Student: The target is a NUDIX domain-containing protein from Mycoplasmatota.

Target sequence: MEYLDIYDDERNKTGQTTTRGHITNKNNNLLAVFIVVFNHEGKMLIQKRSPDKFISPGVWDLSAGGAVLSGESSFQGAYREAMEEIGYRLDSTRKKPVFSEYYSTFIVDYYLAQTDWDLSKFKIQKEEVDEIKYCDLSEIETLMQKKLFREHSLNIIRLLFEINQNIKF

Starting binder: MDLMEIVLKLFRETVDKFKEEFDSDGGYYVIDEPDIILFRSDGPKRRIILWLEWYNDKDPDDRKEVEVIVDFDGKILEVSEEDDDDD

The two are predicted to dock like this:
Amino acid sequence: MEYLDIYDDERNKTGQTTTRGHITNKNNNLLAVFIVVFNHEGKMLIQKRSPDKFISPGVWDLSAGGAVLSGESSFQGAYREAMEEIGYRLDSTRKKPVFSEYYSTFIVDYYLAQTDWDLSKFKIQKEEVDEIKYCDLSEIETLMQKKLFREHSLNIIRLLFEINQNIKF
Amino acid sequence: MDLMEIVLKLFRETVDKFKEEFDSDGGYYVIDEPDIILFRSDGPKRRIILWLEWYNDKDPDDRKEVEVIVDFDGKILEVSEEDDDDD
Repeated sequence: MEYLDIYDDERNKTGQTTTRGHITNKNNNLLAVFIVVFNHEGKMLIQKRSPDKFISPGVWDLSAGGAVLSGESSFQGAYREAMEEIGYRLDSTRKKPVFSEYYSTFIVDYYLAQTDWDLSKFKIQKEEVDEIKYCDLSEIETLMQKKLFREHSLNIIRLLFEINQNIKF
Repeated sequence: MDLMEIVLKLFRETVDKFKEEFDSDGGYYVIDEPDIILFRSDGPKRRIILWLEWYNDKDPDDRKEVEVIVDFDGKILEVSEEDDDDD
């Protein structure tokens, strides 16, 4: 059973925990991360969620992500999820998300990475991830229009592409 | 107004403005380590915070920082600038 720390709206741990799937409220947030990997052509790595997933099975999503477990920092959660889902080792010298939001009963941190890996270098975990590919923004917009991409704000997707275009790692 | 539209507009306008302001002798300022926070719309902190750090591509030790805070109407609440070569 996975335990999750509860955070107030100031990102302080309250000292309380819960289990995955329990509903909290707005001043009792869970912490989640997304990892967003871009290649040198400026395309985003996206993953197709396993058909066996409980939430949003079989649709495309950002490169990797998940809930931050009790006792982990945000970056430790991001590092673990990227390694587990796609076999990607995040750069531990850059431990800060590029964007954070409060969404529903979550604080959501977005980590951005740039890679020279082709698809064959990733090692997907078949229980979590069905396949991966690189897409530009217009391809992701098309997937969203067809309801084949997990429901994210289009403007978050746009922000991530624009941040990537303006940062050198 | 969509709050993410405000976030996106803030990022674009801040990047454009400060690239133009930080122009130097044939060098370019490049963004490093951006940090953007969109606070909860029904909480006490109704704001978006954008922090950018810039460096000169000809001299990476020449860095500048900008913090911009806006409300959920896109109105600027605070702008702070810092140059790392202050004595």

All structures and binding outcomes here are computed predictions, with no experiment behind them.

In which direction do the binder mutations Asp2 to Leu and Val30 to Glu push predicted binding?

Tutor: Sharply downward, so the starting design remains our reference. There, Asp2 hydrogen-bonds to target Asn155, and Val30 rests against target Lys168. Leucine's side chain cannot make that bond, but the variant has no reliable placement, and neither mutation can be singled out.

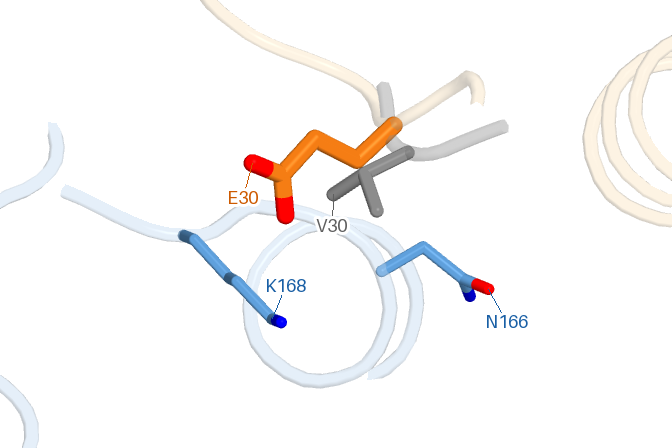
Val30 to Glu near target Asn166 and Lys168, with the old side chain gray, the new one orange and target residues blue. The close-ups each come from a single predicted structure, whose polar contacts are dashed; a bond that most other predictions lack is treated as absent in the text.

Student: Claim: Arg40 to Lys with Ser41 to Asn gives a better predicted binder. Agree or disagree?

Tutor: Agree, and it becomes the reference. In the binder's loop, Lys40 keeps arginine's salt bridge to target Asp9 and contact with Tyr102, but drops target Lys26, Asn29 and Ser104. Position 41 makes no lasting contact either way. Binder Phe11 gains target Asn166, while binder Leu38 loses a backbone bond to target Tyr102. These contacts don't readily explain the improvement.

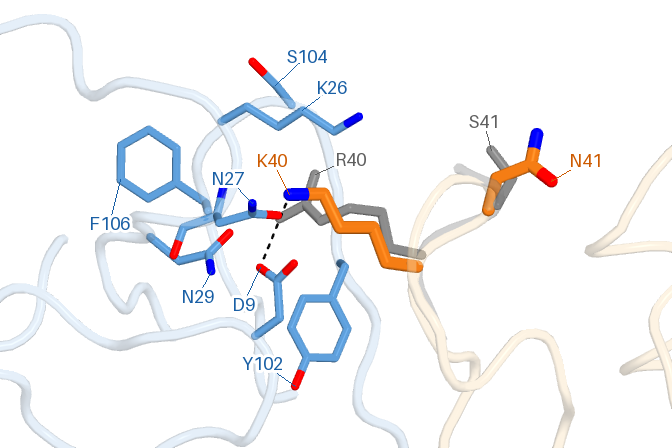
Arg40 to Lys and Ser41 to Asn, with target Asp9, Lys26, Asn29 and Tyr102.

Student: What's the predicted effect of Ile31 to Ala with Asp42 to Gln?

Tutor: Strongly negative. On the binder's strand, Ile31 lies against target Asn166 and Ile167 and bonds to the backbone of Lys168; alanine only grazes them. Gln42 gives up a salt bridge to target Lys26, and binder Glu5 loses its bond to target Asn155. Any of these losses could matter.

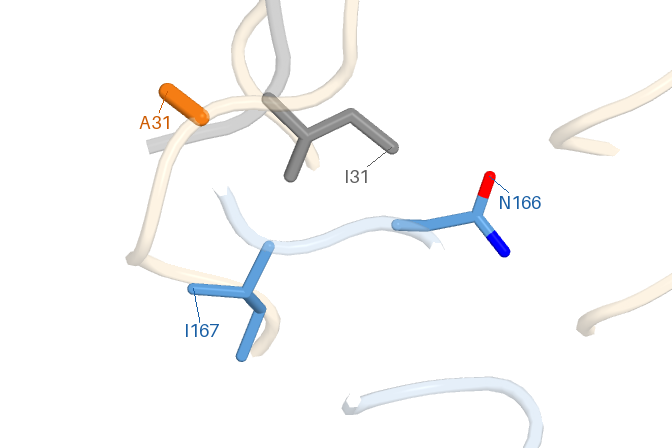
Ile31 to Ala beside target Asn166 and Ile167.

Student: True or false: Pro34 to Val with Ile36 to Met weakens predicted binding.

Tutor: False; it is predicted to bind better and becomes the reference. Position 34 shifts from target Val98 and Ile167 to Ile163. Met36 keeps the backbone pairing with target Val98 and Ser100, and the contacts with Phe99 and Leu159. Binder Val7 now reaches Phe99 too, though Glu5 loses its bond to target Asn155. Together, the mutations may fit the strand better to this hydrophobic surface.

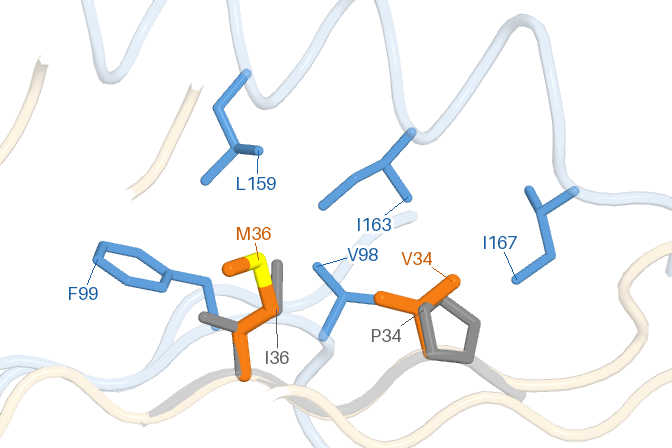
Pro34 to Val and Ile36 to Met among target Val98, Phe99, Leu159, Ile163 and Ile167.

Student: Which way do Arg12 to Lys and Phe39 to Arg move predicted binding?

Tutor: Hardly anywhere, so the reference stays. Lys12 still touches target Glu162 but loses the salt bridge. Arg39 forms one with target Glu10, whereas phenylalanine only brushes target Tyr102. The changes may cancel, or both may matter little.

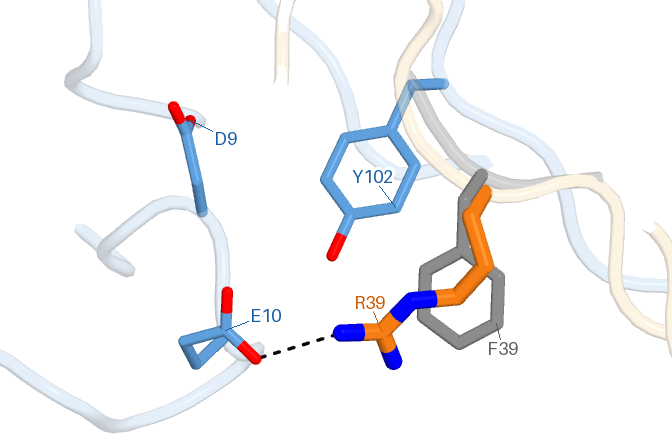
Phe39 to Arg near target Asp9, Glu10 and Tyr102.

Student: Suppose I claim Leu8 to Phe with Leu38 to Ile beats the reference. Do you agree?

Tutor: No, it is predicted to bind far worse. Leu8, on the binder's helix, nestles against Asn155, Arg158 and Leu159 of the target's helix. Leu38 contacts Phe99 and Glu101 on the target's strand. The variant cannot be placed with confidence; a bulky ring or altered branching might spoil the fit.

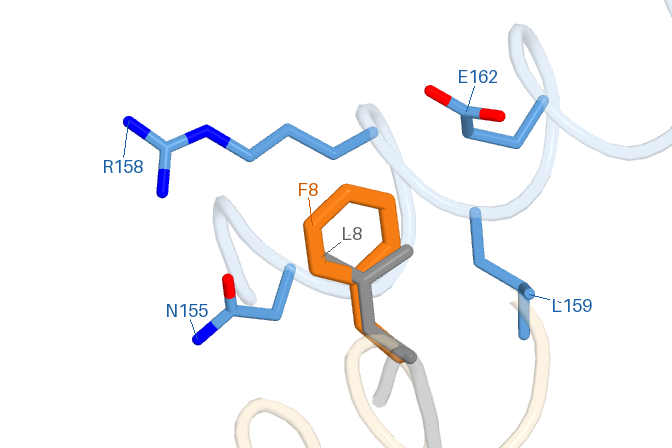
Leu8 to Phe beside target Asn155, Arg158, Leu159 and Glu162.

Student: Briefly, what's the effect of Leu8 to Phe with Phe11 to Lys?

Tutor: Very negative for predicted binding, with no dependable arrangement. Binder Phe11 normally covers target Leu159, Glu162, Ile163 and Asn166. Lysine would bring charge onto a partly greasy patch, though Phe8 may also be responsible.

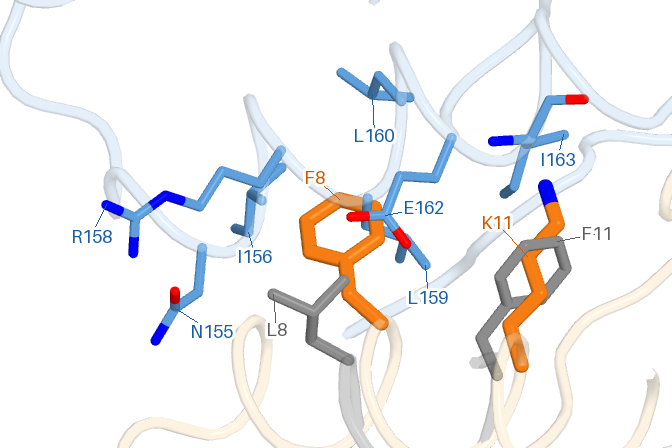
Leu8 to Phe and Phe11 to Lys, laid onto the earlier design's pose, near target Leu159, Glu162 and Ile163.

Student: True or false: with Leu8 to Ala and Phe39 to Met, predicted binding falls below the reference.

Tutor: True, far below. Ala8 only skims the target helix that leucine sits against, and binder Val7 loses target Phe99. Met39, like phenylalanine, scarcely reaches target Tyr102. Lost packing at position 8 seems the likelier cause.

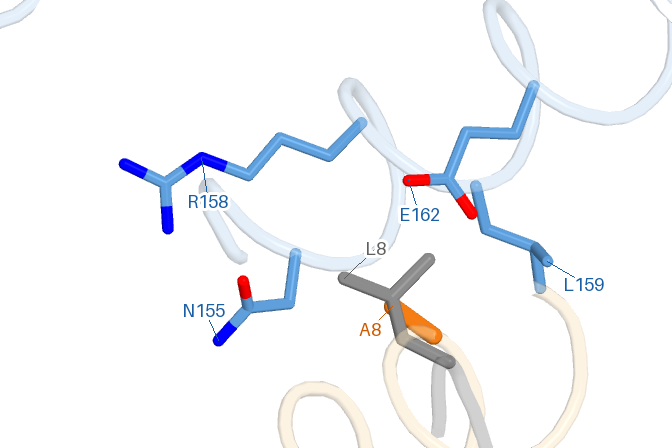
Leu8 to Ala facing target Asn155, Arg158 and Leu159.

Student: Where do Leu8 to Glu and Asp32 to Lys send predicted binding?

Tutor: Steeply downward, with no trustworthy placement. Glu8 would put charge where leucine meets target Leu159. Lys32 would replace a salt bridge to target Arg94 with like charges facing each other. Either could be costly.

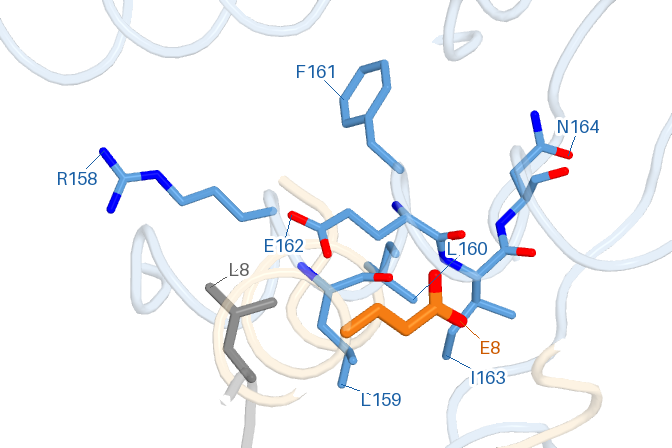
Leu8 to Glu, overlaid on the earlier design's pose, near target Arg158, Leu159 and Glu162.

Student: Agree or disagree: Glu5 to Thr with Arg12 to Gln improves predicted binding.

Tutor: Disagree; it's about equal, and the reference stays. Thr5 hydrogen-bonds to target Asn155, which glutamate hardly reaches. Gln12 stays against target Glu162, trading the salt bridge for a hydrogen bond. That suggests position 12 can do without a charge.

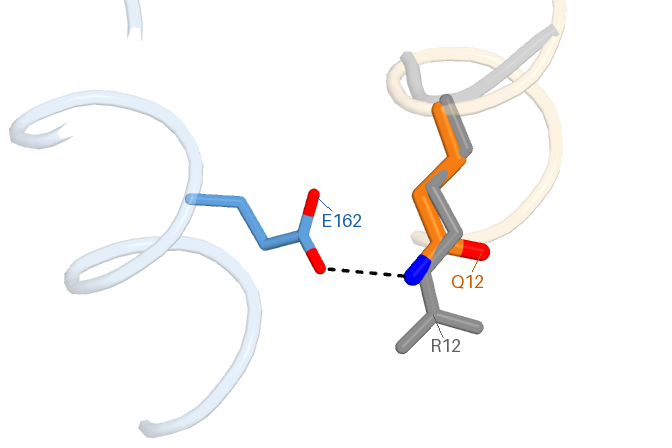
Arg12 to Gln beside target Glu162.

Student: What effect do Val15 to Tyr and Lys45 to Tyr have on modelled binding?

Tutor: A large negative one, and no convincing complex emerges. Val15 sits at the fringe of target Asn166, where a ring might crowd the helices. Tyr45 cannot reproduce lysine's salt bridge to target Glu10.

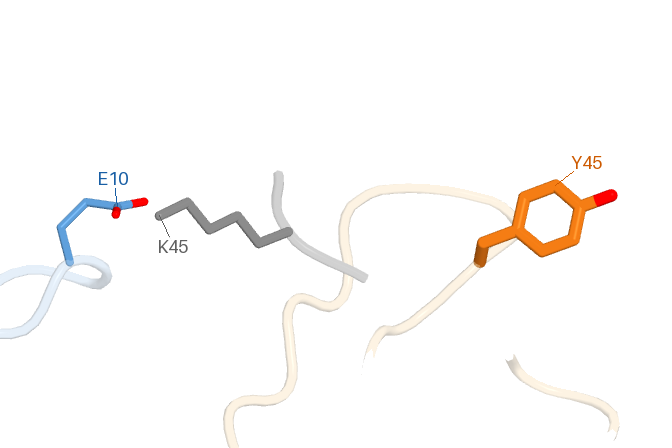
Lys45 to Tyr, laid onto the earlier design's pose, near target Glu10.

Student: True or false: Phe11 to Val with Lys45 to Met is expected to bind less well than the reference.

Tutor: True, much less well, and its placement is uncertain. Valine is hydrophobic but probably too short to span target Leu159 through Asn166 as the ring does. Methionine also removes the charge that pairs with target Glu10, so the causes stay entangled.

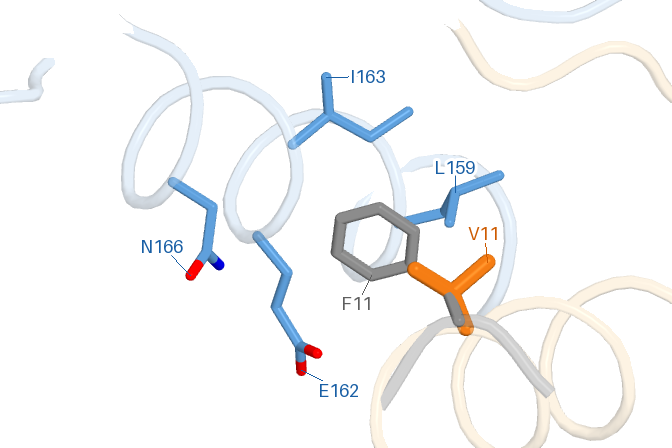
Phe11 to Val, overlaid on the earlier design's pose, with target Leu159, Glu162, Ile163 and Asn166.

Student: In which direction do Glu33 to Asp and Phe39 to Trp push predicted binding?

Tutor: It stays about level, so neither is kept. Asp33 preserves the salt bridge to target Lys96. Trp39 spreads over target Glu10, Arg11 and Tyr102, and binder Val34, Ile37 and Lys40 add contacts, but Lys45 loses its bridge to target Glu10. More contact need not mean a better prediction.

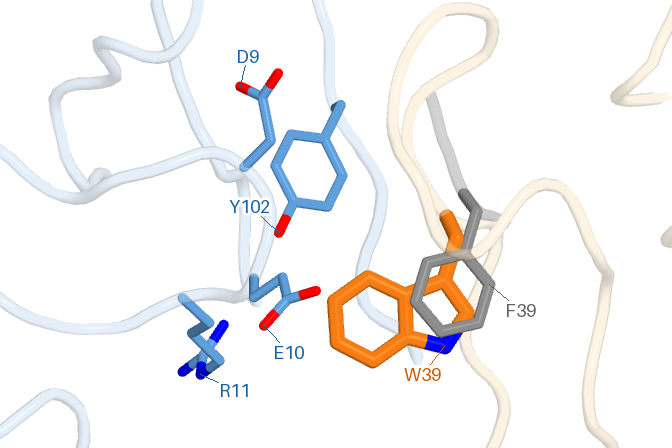
Phe39 to Trp with target Asp9, Glu10, Arg11 and Tyr102.

Student: Claim: Asp2 to Asn with Val34 to Tyr outdoes the reference. Agree?

Tutor: Disagree; predicted binding is far worse, without a reliable pose. Tyrosine may be too large where Val34 meets target Ile163. Asparagine could in principle keep Asp2's bond to target Asn155, but both designs that replace Asp2 fare badly, so it remains a suspect.

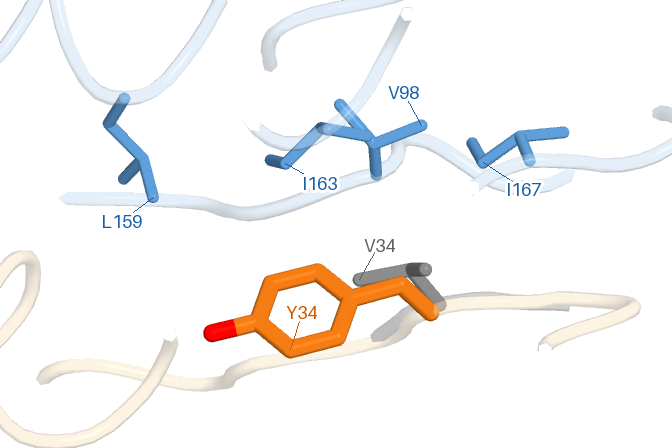
Val34 to Tyr among target Val98, Leu159, Ile163 and Ile167.

Student: What's the predicted effect of Met4 to Glu with Met36 to Gln?

Tutor: Negative, and severely so, with no well-defined complex. In the reference, both methionines touch target Phe99, with Met4 also on target Ile156 and Met36 on target Leu159. Polar replacements probably suit this oily patch poorly.

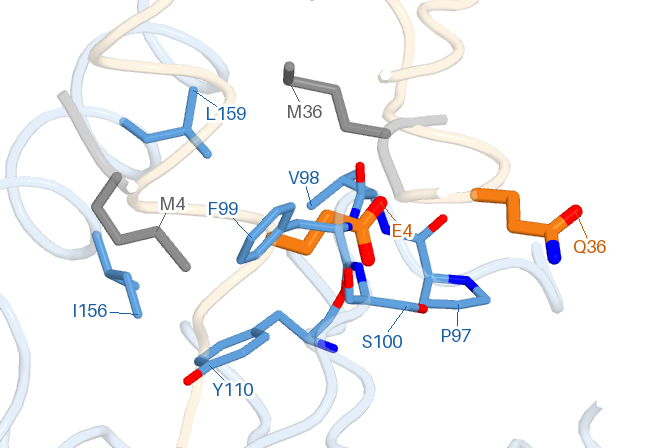
Met4 to Glu and Met36 to Gln, laid onto the earlier design's pose, around target Phe99, Ile156 and Leu159.

Student: True or false: Val7 to Ile with Lys45 to Leu lowers predicted binding.

Tutor: True, by a lot. Ile7 touches target Phe99 as valine does, while Leu45 loses the bridge to target Glu10. Yet the Trp39 design loses that bridge and holds level, perhaps helped by its new contacts, so the explanation is incomplete.

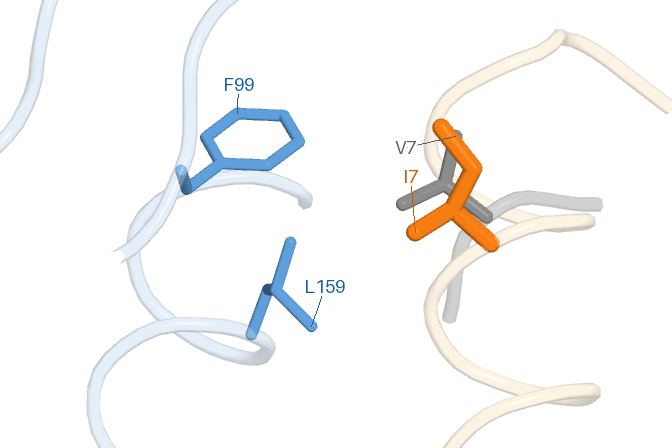
Val7 to Ile beside target Phe99 and Leu159.

Student: Which design is best overall?

Tutor: The one carrying Arg40 to Lys, Ser41 to Asn, Pro34 to Val and Ile36 to Met. It is predicted to bind far better than the start, with a confidently modelled interface.

Its sequence: MDLMEIVLKLFRETVDKFKEEFDSDGGYYVIDEVDMILFKNDGPKRRIILWLEWYNDKDPDDRKEVEVIVDFDGKILEVSEEDDDDD

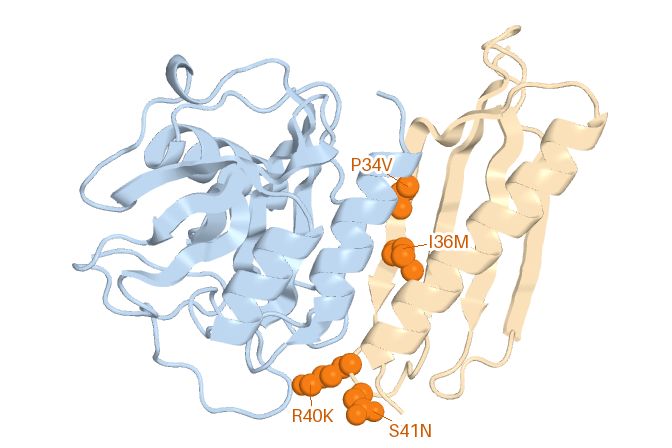
The final complex, with the target pale blue, the binder pale orange and side chains that differ from the start as orange spheres.

Student: What does this target want from a binder?

Tutor: The predictions favor hydrophobic cover for target Phe99, Ile156, Leu159, Ile163 and Ile167. The binder's helix supplies Met4, Val7, a medium-sized Leu8 and an aromatic Phe11. Its strand adds Ile31, Val34, Met36 and Leu38, and pairs with the target backbone at Val98 and Ser100.

Around that core, they favor Asp2 facing target Asn155, acids at 32 and 33 facing target Arg94 and Lys96, and lysines at 40 and 45 facing target Asp9 and Glu10. Binder positions 5, 12 and 39 appear more tolerant. Because the mutations come in pairs, each preference is an inference, but the predictions argue against putting charge in the core, shrinking positions 8, 11 or 31, or placing rings at 8 or 34.